A binder for this site on a NUDIX hydrolase from Pseudomonadota faces a mixed chemical problem. Helices, strands and loops bring greasy side chains together with acids, bases and backbone groups, and every polar group that is covered needs a partner to replace the water it loses. Our binder is a nanobody. All structures and binding outcomes here are computed, with none measured.

The target sequence is MHYQNPRNVVGVLPVLDDRILLCRRAIEPRYDKWTLPAGFMELGETTAQGAMRETQEEAGAQIELGPLYTVIDVPHAEQVHFFYLAKVLSEELYPGPESLEAAFFHLDDIPWTELAFRTIVTTLEHYIADLKTGVFPVHHYDIPVPFPKH

The starting nanobody is QVQLQESGGGLVQAGGSLRLSCTASGRTDGIKSMGWFRQAPGKEREFVATVLWRRGRTDYADSVKGRFTISRDNAKNTVYLQMNSLKPEDTAVYYCAAVVLFGSSSGNPDRYWGQGTQVTVSS

Co-folded model of the target and the binder:
Amino acid sequence: MHYQNPRNVVGVLPVLDDRILLCRRAIEPRYDKWTLPAGFMELGETTAQGAMRETQEEAGAQIELGPLYTVIDVPHAEQVHFFYLAKVLSEELYPGPESLEAAFFHLDDIPWTELAFRTIVTTLEHYIADLKTGVFPVHHYDIPVPFPKH
Amino acid sequence: QVQLQESGGGLVQAGGSLRLSCTASGRTDGIKSMGWFRQAPGKEREFVATVLWRRGRTDYADSVKGRFTISRDNAKNTVYLQMNSLKPEDTAVYYCAAVVLFGSSSGNPDRYWGQGTQVTVSS
Repeated sequence: MHYQNPRNVVGVLPVLDDRILLCRRAIEPRYDKWTLPAGFMELGETTAQGAMRETQEEAGAQIELGPLYTVIDVPHAEQVHFFYLAKVLSEELYPGPESLEAAFFHLDDIPWTELAFRTIVTTLEHYIADLKTGVFPVHHYDIPVPFPKH
Repeated sequence: QVQLQESGGGLVQAGGSLRLSCTASGRTDGIKSMGWFRQAPGKEREFVATVLWRRGRTDYADSVKGRFTISRDNAKNTVYLQMNSLKPEDTAVYYCAAVVLFGSSSGNPDRYWGQGTQVTVSS
């Protein structure tokens, strides 16, 4: 008998001044919806290495990786999500085959209703709140099961 | 690595106005927001107002909405707090704050404080 483990999703919140980088998905699930650059961690890499790799693959963005920012338990999807803050170094973007588009959004222009996943929504909500307080802790939490379940 | 200097505090009668200013110097390229906090004697420091640096999105504590206005001059690295209709309850030391992300000397987020300026509202 072998154990089945939850999968690790690794990604970044890429920041350029008062803008953030989003990718429009070219794949299922949630085709055509906006997400942060992220994907499954591969064997032999750290979460930081995977986050950097996914950003290059999905957006072709030049970044400097910052600190770990959100760690999100998603039990119903059998996943744990890790997002790093990252500094964008250039406006040049080269979206990969899994992205229809990559674009910068001002914080006031974030397409909240078109975000692909609850993990993206909550990460962005924390970021905007932390800009107000000036404190950016590692946020560790789970995604609540929607109510009612039936 | 960011220094903040407040000015404009003082004594004013209830109903009066004051304008605070705060100038940032040093490594300012990473500033994401600037704002004001205040601390009355015997109380914890509380949020007053903030402005995002590039587009100027503002937010205010409920206790000051409609009376205080925050604004900025990016060319001067300066933020202002216009305080109107002042009340004795507004008496506090007002601290300028700057939120820095991805500044040149650190990859970690930091919050910087000024020395504070006293505002006293007499009844």

Numbering runs sequentially along each chain, with no antibody scheme. Mutations are always in the binder, and each design is compared with the parent sequence, the best one up to that point.

Applied to the starting binder, R57K+R111K is predicted to be detrimental to binding. In CDR2, R57 forms a salt bridge with target D108, which the shorter lysine only grazes. In CDR3, K111 retains the arginine's hydrogen bond to the target's T133 backbone and its contacts with T133 and G134. The lost bridge is the likelier cause, although neither mutation is isolated. The parent sequence stands.

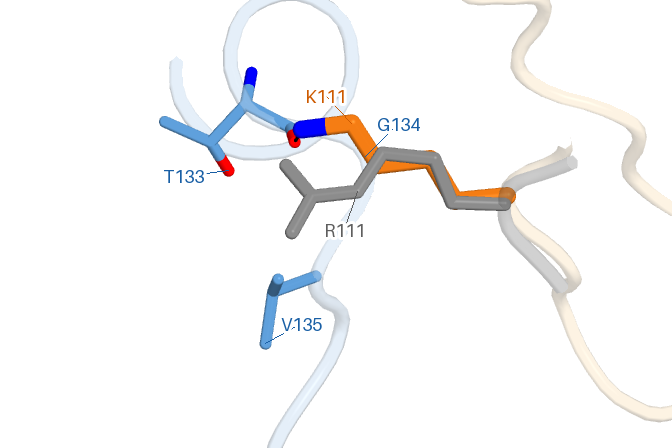
R111K near target T133, G134 and V135, with the old side chain in gray, the new one in orange and target residues in blue. Dashes in these pictures mark polar contacts in a single prediction; the text counts only contacts that most of the models share.

After K32T, the modelled binder holds the target far more tightly. K32 in CDR1 rests against target L131, whereas threonine hardly reaches it. Elsewhere, binder L101 gains target V15, while binder S33 loses its hydrogen bond to the L131 backbone, and binder V99 and R111 lose packing against target F136 and T133, respectively. These contacts do not explain so large a gain, though removing a charge beside a leucine may help. K32T is carried forward.

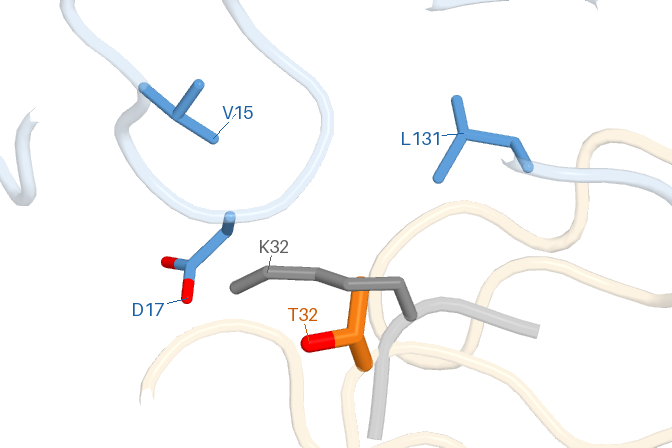
K32T with target V15, D17 and L131.

If the binder is given G107L, it is predicted to bind better. This CDR3 glycine only brushes target G66 and P67, while leucine lies against target E64 and G66. A side chain here plausibly covers surface that glycine leaves open. G107L joins the parent sequence.

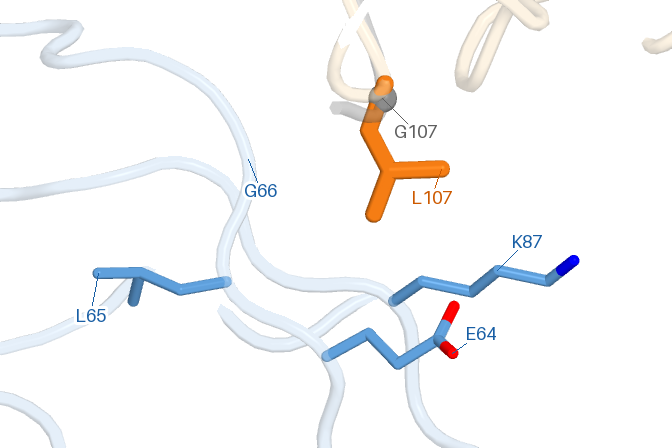
G107L beside target E64, L65, G66 and K87.

R54D+D59R yields a binder predicted to grip much less firmly. In the parent's CDR2, R54 pairs with target D17 and D59 with target K132. The mutant cannot be placed reliably on the target. Both reversals would set like charges together, so repulsion is a reasonable inference, but we cannot divide the blame. The pair is discarded.

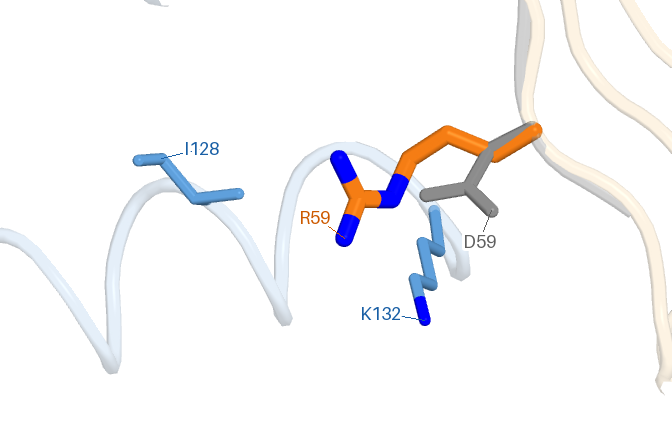
D59R laid onto the parent's pose, near target I128 and K132.

For V99I against the parent sequence, the computed outcome is flat. Valine and isoleucine both sit against target G134 from CDR3, and the extra carbon finds no new partner. We keep valine.

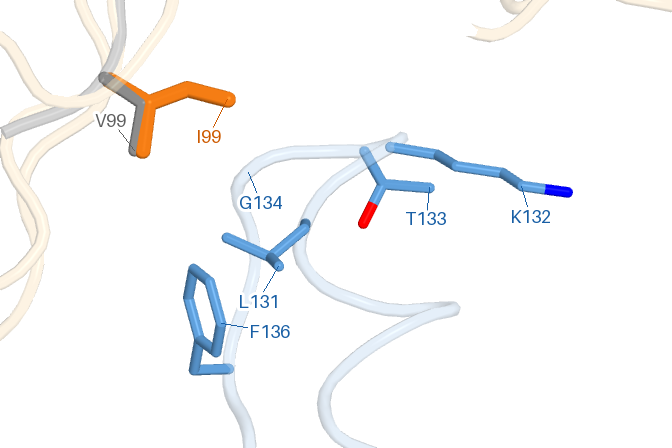
V99I with target L131, K132, T133, G134 and F136.

Next the binder is changed by N108F, and the predicted result is impaired binding. The CDR3 asparagine skims target P67, and phenylalanine settles against it. CDR2 contacts shift too: binder T50, L52 and R54 pick up target K132, L107 and D18, respectively, while binder R57 loses target L107. The added contacts do not account for the decline, though the ring may disturb the overall fit. Asparagine stays.

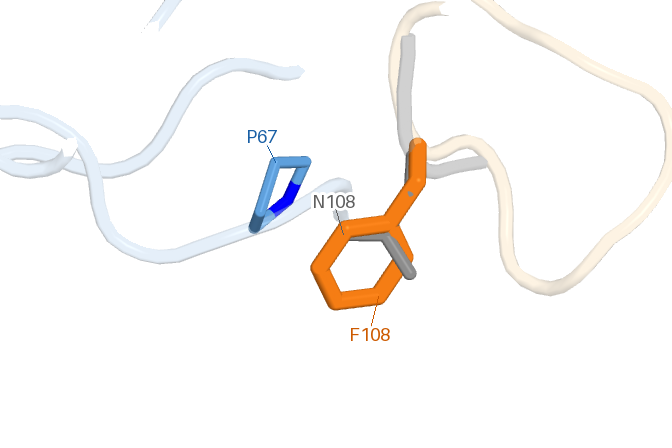
N108F next to target P67.

R54K+R55S is predicted to benefit binding. In the parent's CDR2, R54 bridges to target D17, and R55 touches target D18 and H106, hydrogen bonding to the histidine. K54 still contacts D17, without the salt bridge, and adds a backbone hydrogen bond with D18. S55 gives up H106 but nestles against D18, hydrogen bonding through both backbone and side chain. Smaller residues may let the two loops meet more closely. The credit belongs to the pair, and both enter the parent sequence.

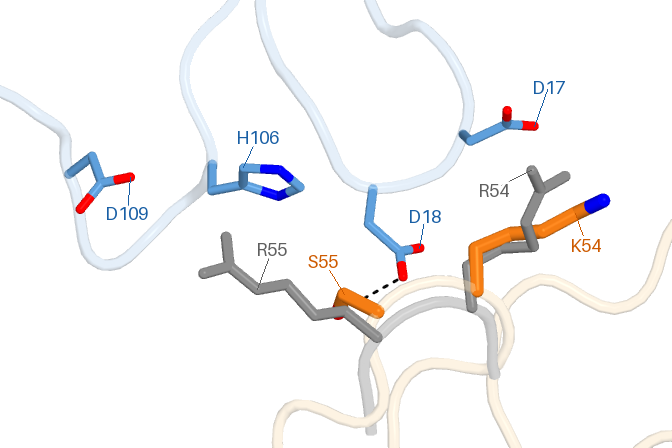
R54K+R55S with target D17, D18, H106 and D109.

With R111S, the binder is expected to hold on more loosely than the parent. Arginine hydrogen bonds to the target's T133 backbone and lies along G134, whereas serine makes only a hydrogen bond to the G134 backbone. Since lysine preserved the arginine's contacts earlier, reach and perhaps positive charge seem to matter. R111 remains.

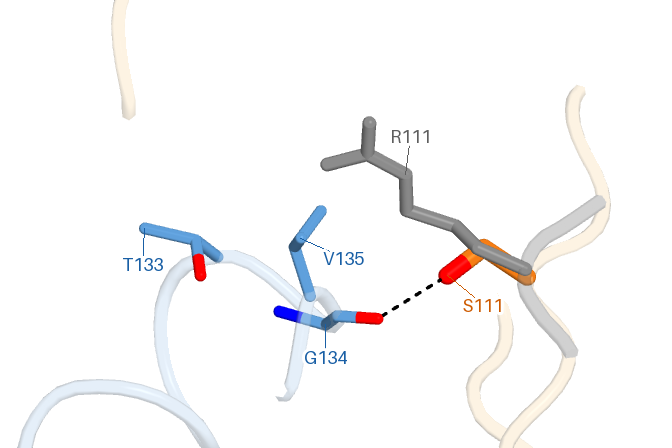
R111S beside target T133, G134 and V135.

Given D59E+L101R, the binder is expected to bind far worse. D59 ordinarily pairs with target K132, and L101 in CDR3 sits among target V15, Y127 and F136. No dependable complex emerges for the mutant. Putting a charge into that hydrophobic cluster is the more obvious suspect, but the longer acid could also misalign the salt bridge. Neither mutation is kept.

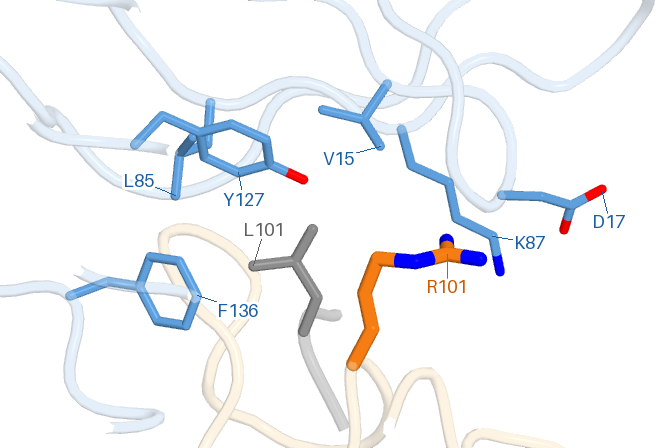
L101R superimposed on the parent's pose, with target V15, D17, L85, K87, Y127 and F136.

F102S gives a binder whose computed grip is much weaker. The CDR3 phenylalanine spans target V15, L85, A86 and K87, all on strands. With serine, the binding mode becomes uncertain. A small polar residue presumably cannot replace the broad surface of the ring. We retain F102.

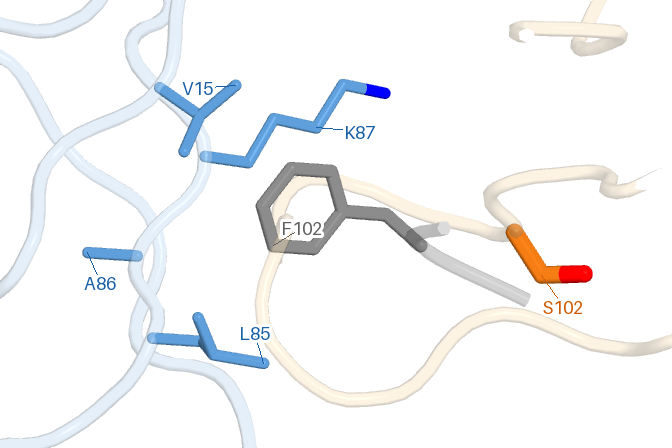
F102S placed on the parent's pose, among target V15, L85, A86 and K87.

Comparing P109I+R111D with the parent, the computed outcome is strongly negative. P109 in CDR3 leans on target F136, R111 engages the T133 backbone and G134, and the mutant finds no convincing placement. Isoleucine removes proline's constraint on the loop, while aspartate is short and cannot donate a hydrogen bond from its charged side chain. Either could contribute, and the parent is unchanged.

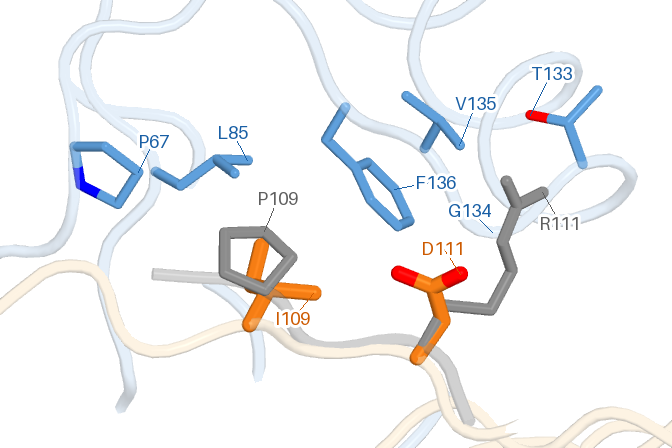
P109I+R111D overlaid on the parent's pose, with target P67, L85, T133, G134, V135 and F136.

When the binder is changed by F102D+R111L, a severe loss of binding is predicted. Its position on the target is unresolved. Aspartate would bring charge to the largely nonpolar patch around target V15 and L85, and leucine has no side-chain donor for the T133 backbone. Both positions have already appeared sensitive alone, so both may matter. The design is set aside.

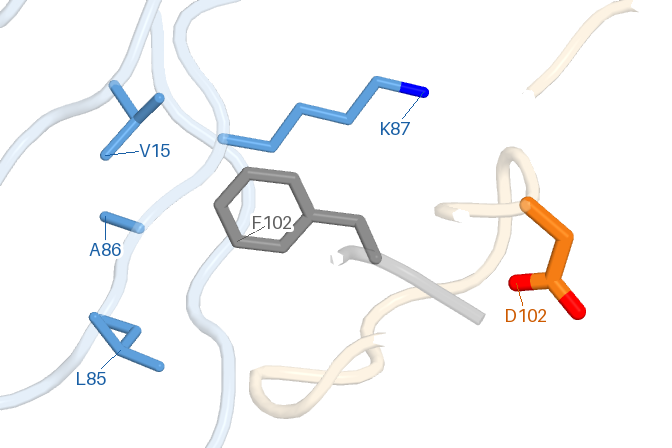
F102D laid onto the parent's pose, facing target V15, L85, A86 and K87.

F102L is predicted to be highly detrimental. The parent's contacts with target V15, L85, A86 and K87 again give way to an uncertain complex. Because leucine is itself hydrophobic, this suggests that the patch needs the size or flat shape of the ring as well. Phenylalanine stays.

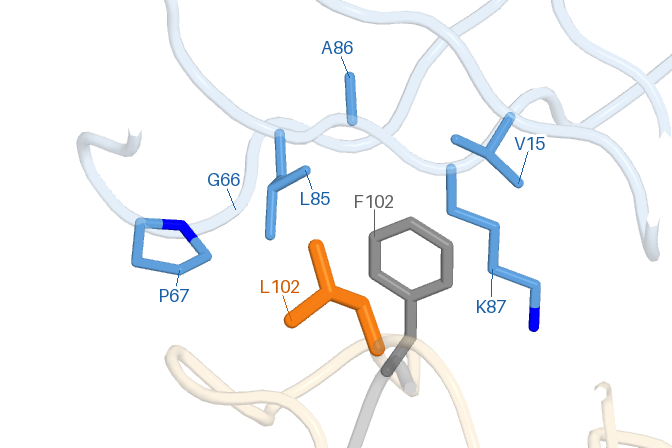
F102L with target V15, G66, P67, L85, A86 and K87.

After N108I, the modelled binder holds on about as tightly as the parent. Asparagine's faint contact with target P67 disappears, and isoleucine finds no lasting replacement. This position apparently contributes little, although phenylalanine was unfavorable here. The mutation is not adopted.

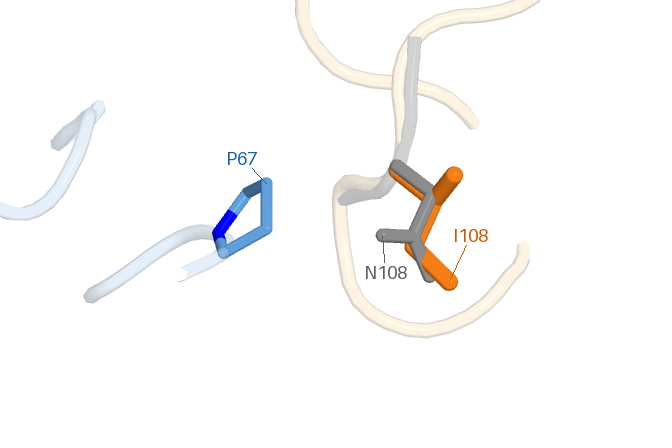
N108I near target P67.

If the binder receives V99E, it is predicted to bind much worse. Valine lies against target G134, but with glutamate no trustworthy arrangement appears. As isoleucine was tolerated, the probable cost is burying an acid against a glycine that offers no countercharge. V99 is retained.

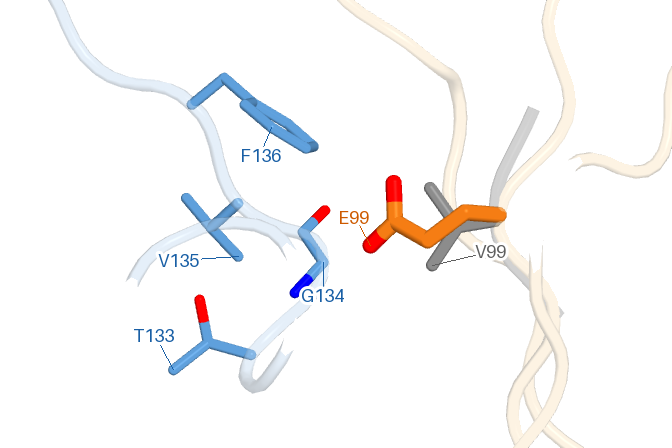
V99E superimposed on the parent's pose, with target T133, G134, V135 and F136.

L52F yields a binder expected to grip less firmly. This CDR2 leucine touches target D18, while phenylalanine reaches target D17, D18, L107 and L131. Binder R57 also gains target D18, and binder R111 gains target T133. However, binder S55 loses its backbone hydrogen bond with D18, and binder D59 loses packing against target K132. The ring may wedge CDR2 out of its preferred fit, so leucine stays.

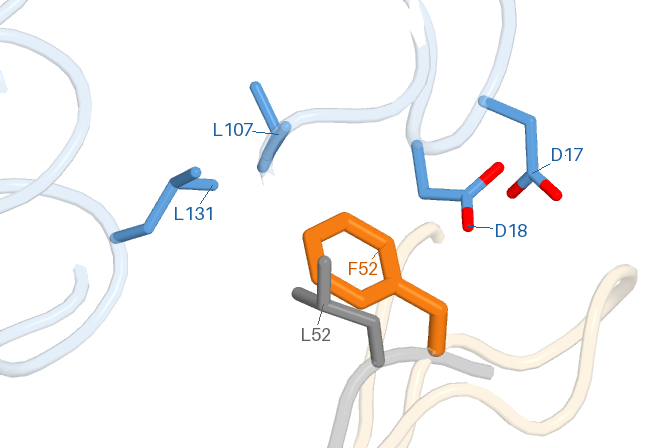
L52F among target D17, D18, L107 and L131.

The best design overall is K32T+G107L+R54K+R55S, predicted to bind far better than the start, with a confidently modelled interface.

Its sequence is QVQLQESGGGLVQAGGSLRLSCTASGRTDGITSMGWFRQAPGKEREFVATVLWKSGRTDYADSVKGRFTISRDNAKNTVYLQMNSLKPEDTAVYYCAAVVLFGSSSLNPDRYWGQGTQVTVSS

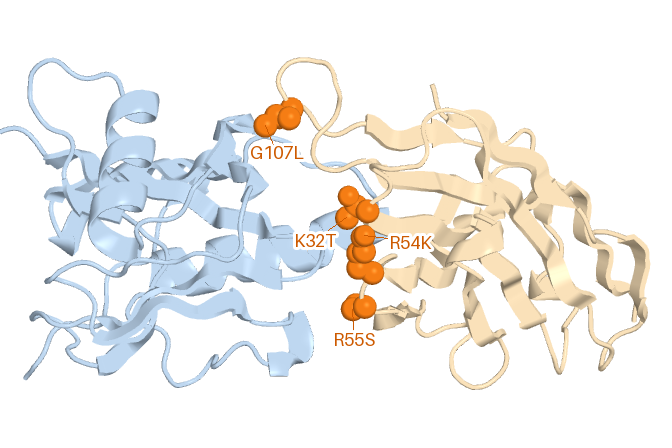
The whole final complex, with the target in pale blue, the binder in pale orange and side chains that differ from the start as orange spheres.

What does this target want? In CDR3, the predictions favor the aromatic F102 against target V15 and L85 through K87, a nonpolar valine or isoleucine at binder 99, leucine over glycine at binder 107, and a long hydrogen-bond donor such as R111 for the target's T133 backbone. Binder L101 and P109 complete the hydrophobic contact around target F136, though neither is mutated alone.

In CDR2, they favor K54 with S55 at the target's D17 and D18, and keeping binder R57 and D59 opposite target D108 and K132, again on evidence from paired mutations. In CDR1, threonine is much preferred to lysine at position 32. The predictions argue against charges on the nonpolar contacts, like charges facing each other, smaller residues at binder 102, and phenylalanine at binder 52 or 108, where extra contact comes with weaker predicted binding.